Mutating a minibinder against an actinomycete glycerol operon regulatory protein

The starting design is a 75-residue minibinder that lays its first strand along the C-terminal strand of the target, a glycerol operon regulatory protein from Actinomycetes. All structures and outcomes here come from computation, and no affinity has been measured.

Target: MFTSPIRGGSTAPVESIIDSLGECVTPTTDGHDQEIDRETADEADGETADRNGPGRTVLGRVASIMEAFNSGQQVLSLGDLSECTGLPKSTLHRLADQLCQVGWVERDSGGYRVGMRLFELGSLAVEGNRLQEAALPHLQALVTRTGLSAQLAVLDRAEVVYLERVVAGPLRLPTRRGGRQPAYCTALGKALAAFDDEAVHAVTSAGMPQKTANTITRPLALETELRRVREVGVAFDRGEAYEELVCVAAPIRDSGRAIAAVSVTGPVGLMRWGMASEAVRNAADAIRNASFRFRIAGPRI

Starting binder: SEEWILEIEPLVNFDIEKLVKMISETLGIPASEIKSSRDKFGNPKFEIVFPSEEEAEEAEEKVKEQIKKEAKKDQ

Residues numbered above 75 belong to the target, and the rest to the binder. Binder E3, I5, E7 and E9 pair through their backbones with target R300, A297, R295 and R293. The following loop sets F14 among D254, I259, R288, S291 and F292, while the second helix covers F292, F294 and I296. Each mutant is compared with its parent, the best design so far.

1. R38E changes a residue with no lasting target contact, and A71Q one that rests against R288. Against the target, the pair makes for a worse predicted binder. Q71 reaches D285 as well as R288, but I67 leaves F294 and D74 loses a hydrogen bond. The longer side chain may displace the helix end, though R38E could also contribute.

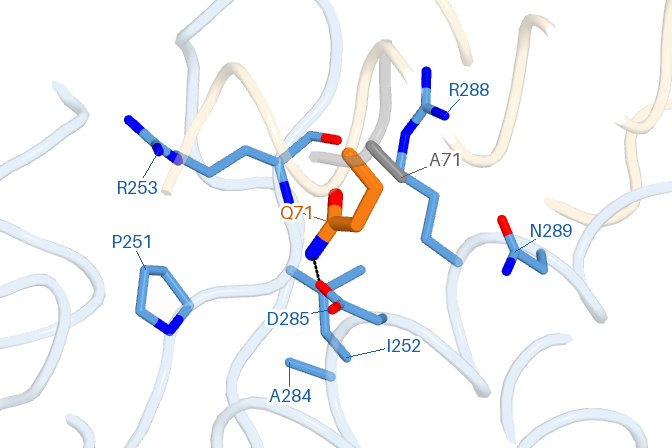
A71Q near target R253, D285 and R288, with the old side chain gray, the new one orange and target residues blue. Each close-up shows one of several predicted models, with close polar atoms joined by dashes; a bond that most other predictions lack is treated as absent in the text.

2. L6E replaces a leucine that grazes F294, R295 and I296, while K35G and K73A alter residues away from the interface. On this prediction, they would make binding much weaker. The mutant finds no reliable placement on the target. A charge beside hydrophobic residues, or a flexible glycine in the second strand, could be responsible.

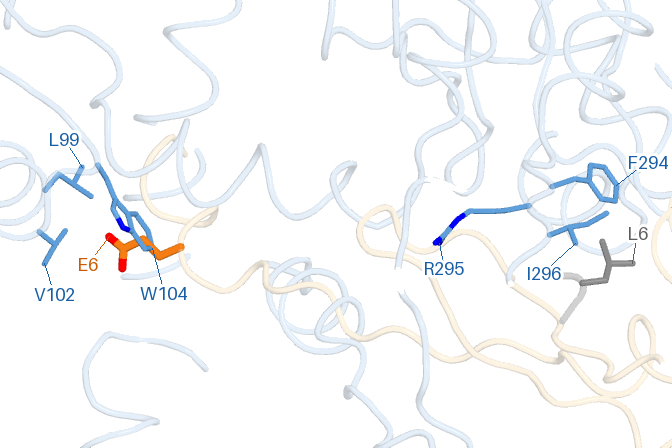
L6E, overlaid on the parent's pose, near target F294, R295 and I296.

3. L6T comes with E9K, E57I and V63A. L6 skims the target strand, E9 forms a salt bridge with R130, E57 lies against I296, and V63 against F294. Here the mutations sharply lower predicted binding. Again the pose is uncertain. Lysine facing R130 and R293 should be repelled, and alanine offers F294 less cover, but neither is tested alone.

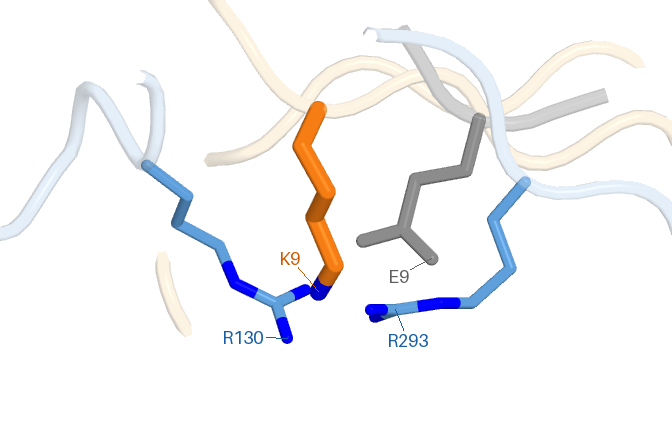
E9K, overlaid on the parent's pose, with target R130 and R293.

4. E7K reverses the charge paired with R295, F14D replaces the ring nestled between I259 and F292, and K35S changes a noncontacting residue. The set makes for a worse modelled binder. K7 keeps its backbone bond but puts positive charge beside R295. D14 gives up the ring's packing and sits near the equally negative D254. Either repulsion could hurt.

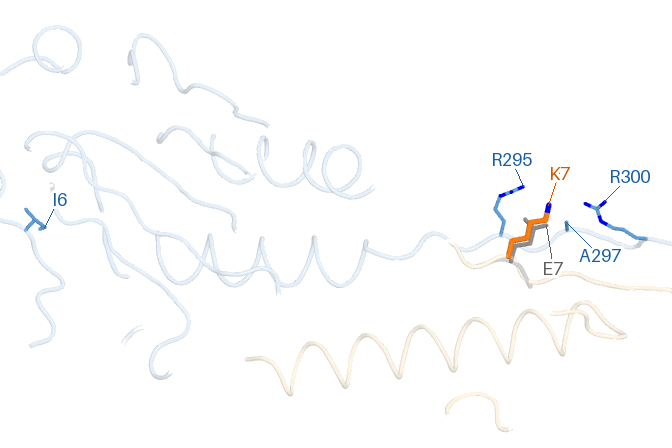
E7K with target R295 and R300.

5. L11A trims a leucine touching R130 and S291 through R293, and Q75N shortens a residue hydrogen-bonded to R253 and D285. On this prediction, the two would make binding stronger, and the mutant becomes the parent. A11 meets L131, and N75 keeps the D285 bond. Elsewhere, D39 gains a salt bridge with R130 and N13 reaches I259, suggesting that less bulk lets the loop resettle.

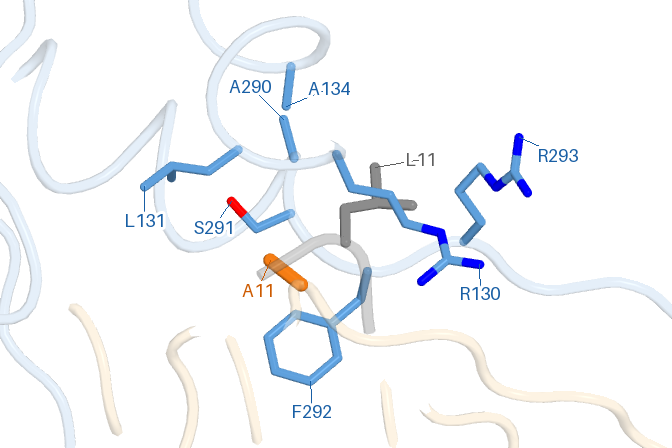
L11A among target R130, L131, S291 and F292.

6. E9D shortens an acid that now bridges R130 and R293. E57Q changes a neighbour of I296, and K68E a residue just brushing N289. Here the mutations keep predicted binding about steady, so the parent stays. D9 loses both salt bridges but retains its backbone bond to R293, and Q57 still touches I296. Those bridges may be dispensable while the strand stays paired.

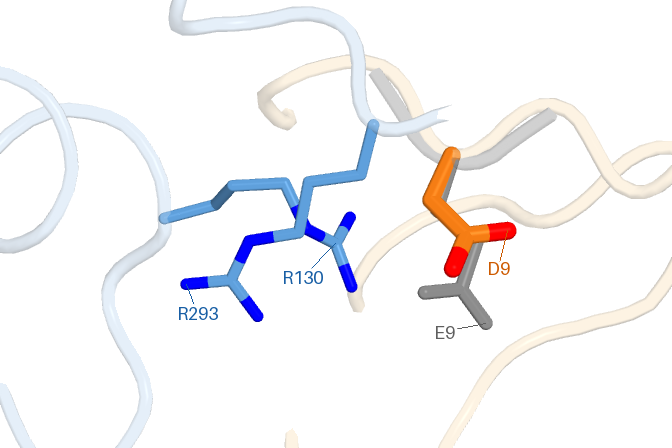
E9D with target R130 and R293.

7. F14W enlarges the loop's aromatic ring, V63M lengthens a residue against F294, and D74L replaces an acid beside R253. Together they make for a worse predicted binder. M63 still meets F294, but W14 loses R288 and S291, neighbouring N13 and D15 lose contacts, and L74 lacks the backbone bond to R253. Tryptophan may be too large for this site.

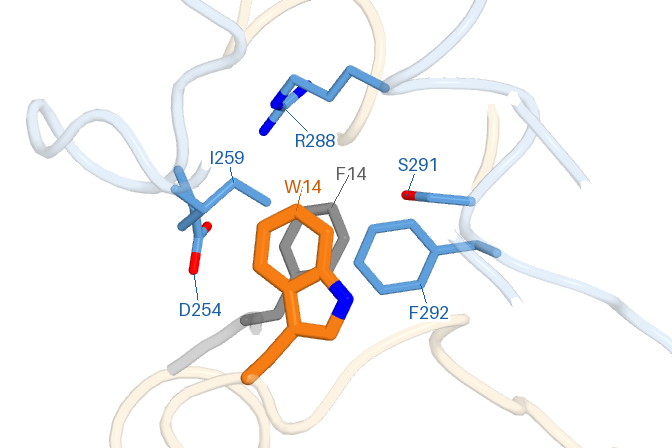
F14W among target D254, I259, R288 and F292.

8. E3Q neutralizes a residue against R300, and P10E replaces a proline that touches F292 and bonds through its backbone to R130. Binding is predicted to be weaker. Q3 keeps only its backbone bond. E10 gains a salt bridge with R288 but approaches D254, which loses its bond to D15. Repulsion there may outweigh the new bridge.

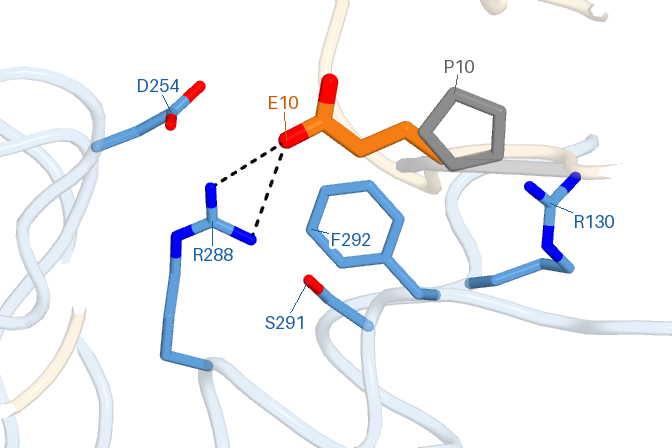
P10E near target D254, R288 and F292.

9. E7Q removes the charge paired with R295, and I8W enlarges a residue lying on F294. Here the pair lowers computed binding. Q7 holds only the backbone bond, and W8 finds no partner beyond F294. As in mutant 4, losing the E7 salt bridge accompanies a decline, although the bulky tryptophan may share the blame.

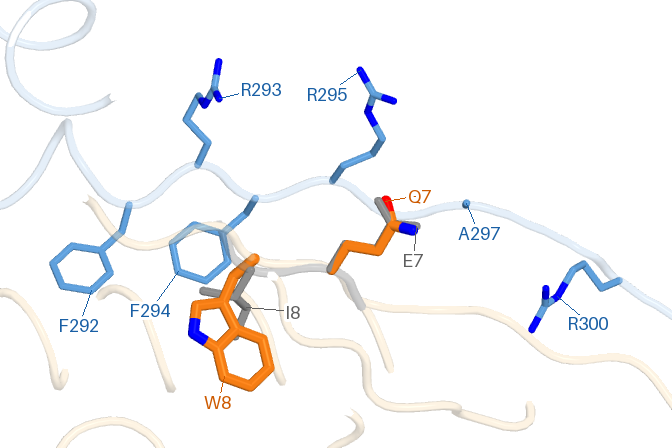
E7Q and I8W along target F292 through R295.

10. E2W changes a residue against P299, and I5E one against R300. Against the target, they make for a worse predicted binder. W2 still touches P299, while E5 keeps its backbone bond to A297 and adds a salt bridge with R300. The contacts do not explain the decline.

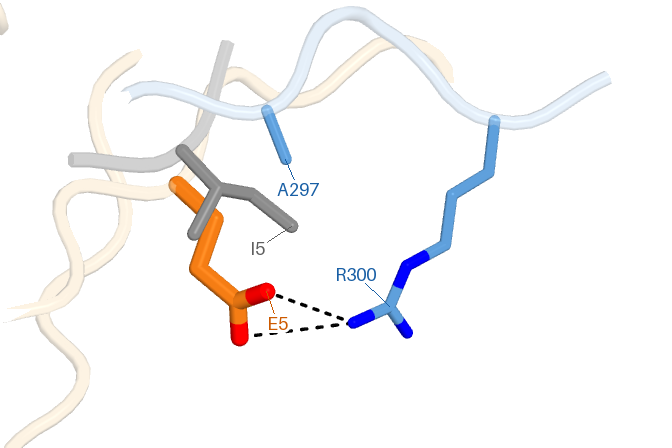
I5E with target A297 and R300.

11. P10A replaces the proline by R130 and F292, I67V trims a residue covering F292 and F294, and D74Q neutralizes the acid by R253. On this prediction, they would make binding stronger, and this becomes the parent. A10 keeps F292, V67 touches N289 and F292, and Q74 retains the R253 backbone bond. E60 gains I296 and A71 gains D285, so the helix may seat better despite backbone bonds lost at positions 10, 11 and 67.

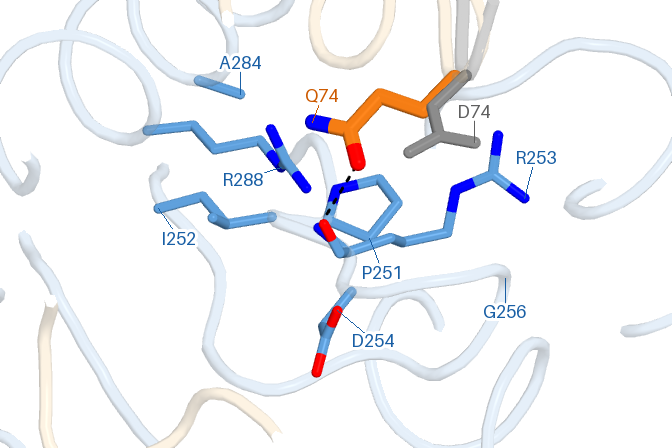
D74Q beside target R253, D254 and R288.

12. I5T puts a polar residue where isoleucine meets R300, and F41Y adds a hydroxyl to a ring resting on E127 and G128. Here predicted binding holds roughly steady, and neither is kept. T5 loses R300 but remains paired with A297, while Y41 packs as before. The side-chain contact with R300 appears to matter little.

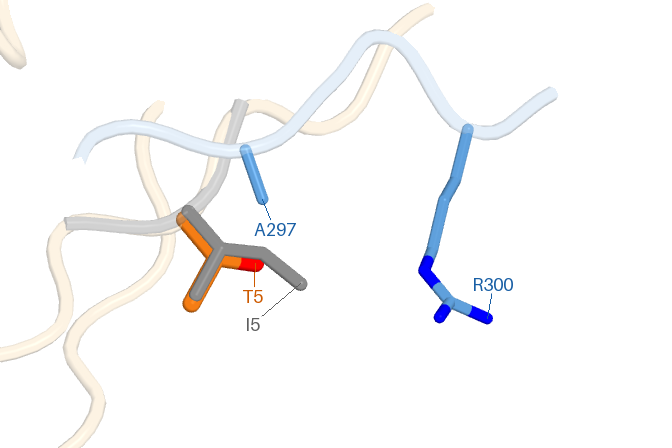
I5T with target A297 and R300.

13. D15Y changes a residue whose backbone bonds to D254, F41H the ring on E127 and G128, and K64I a neighbour of F294. They make for a worse modelled binder. I64 stays on F294, and Y15 and H41 add hydrogen bonds to R257 and E127, but D39 loses its salt bridge with R130. That loss may outweigh the additions.

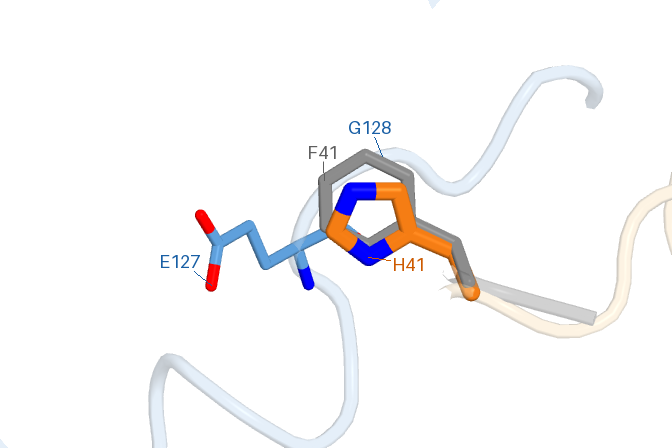
F41H with target E127 and G128.

14. K18Y replaces a lysine against S255, alongside F41Y at E127 and G128. On this prediction, binding would be essentially no different, and the parent stands. Both tyrosines keep their predecessors' partners, which may explain the result. N75 gains packing on D285, while E70 loses a salt bridge with R288.

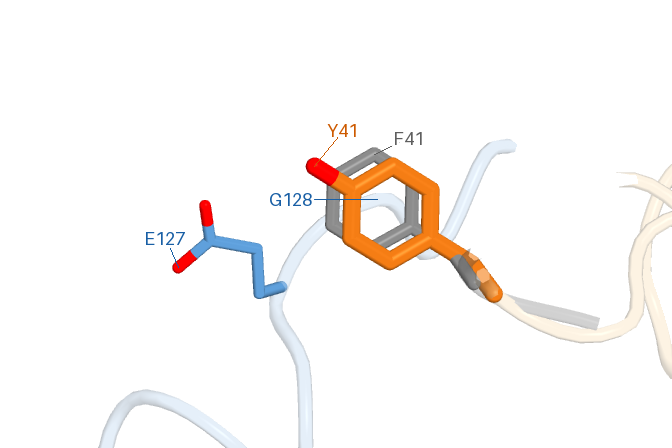
F41Y with target E127 and G128.

15. N13Q, E57Q, V67I and E70D alter residues touching I259, I296, N289 and F292, and R288, respectively. Here the set keeps computed binding about level and is not adopted. Q13 adds L131 and I67 regains F294, but D70 is left without the salt bridge and E60 leaves I296. Gains and losses may cancel.

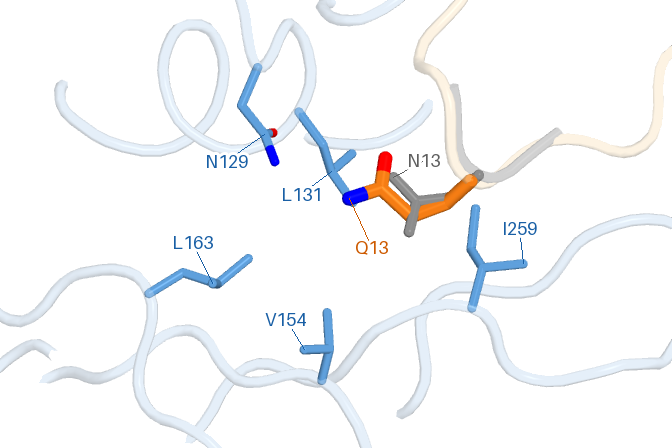
N13Q near target L131 and I259.

16. V12K changes a residue grazing N129, and N13S shrinks one against I259. With them come K18Y, at S255, and F41Y, at E127 and G128. The set makes for a better predicted binder and is kept. K12 has no stable contact, S13 stays on I259, Y18 only skims the target, and Y41 now hydrogen-bonds to E127. Since the tyrosines alone changed little in mutant 14, the loop mutations probably contribute, perhaps in combination with them.

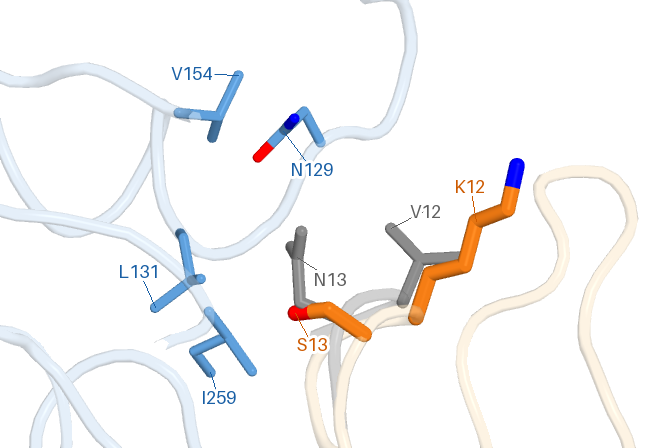
N13S and V12K near target N129, L131 and I259.

Mutant 16 is the best design overall, with a confidently modelled interface and far better predicted binding than the start. It carries P10A, L11A, V12K, N13S, K18Y, F41Y, I67V, D74Q and Q75N.

Final binder: SEEWILEIEAAKSFDIEYLVKMISETLGIPASEIKSSRDKYGNPKFEIVFPSEEEAEEAEEKVKEQVKKEAKKQN

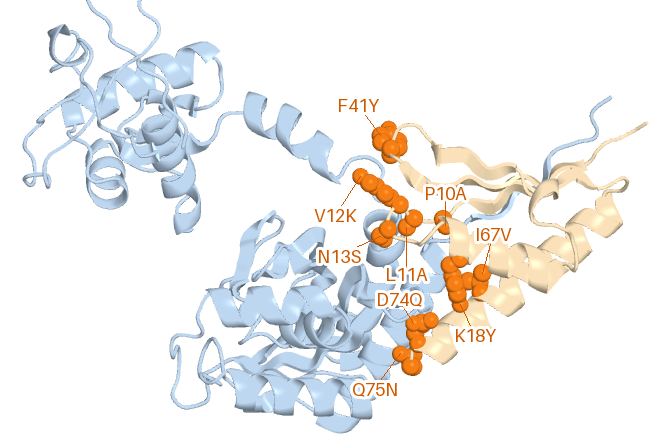
The final complex, with the target pale blue, the binder pale orange and side chains changed from the start as orange spheres.

The predictions favor a binder strand paired with the target through positions 3, 5, 7 and 9, with glutamate at 7 facing R295 and an acid at 9 near R130. They favor small residues at 10, 11 and 13, phenylalanine at 14, and a helix covering F292, F294 and I296, with valine at 63 and valine or isoleucine at 67. At the edges, the best design has D39 bridging to R130, tyrosine at 41 against E127, and amides at 74 and 75 by R253 and D285.

They disfavor lysine at 7 or 9, polar replacements for L6, new acids near D254, and extra bulk at 8, 14 or 71. An added salt bridge or hydrogen bond does not ensure a predicted gain. Because every mutant combines mutations, these preferences for single positions remain inferences.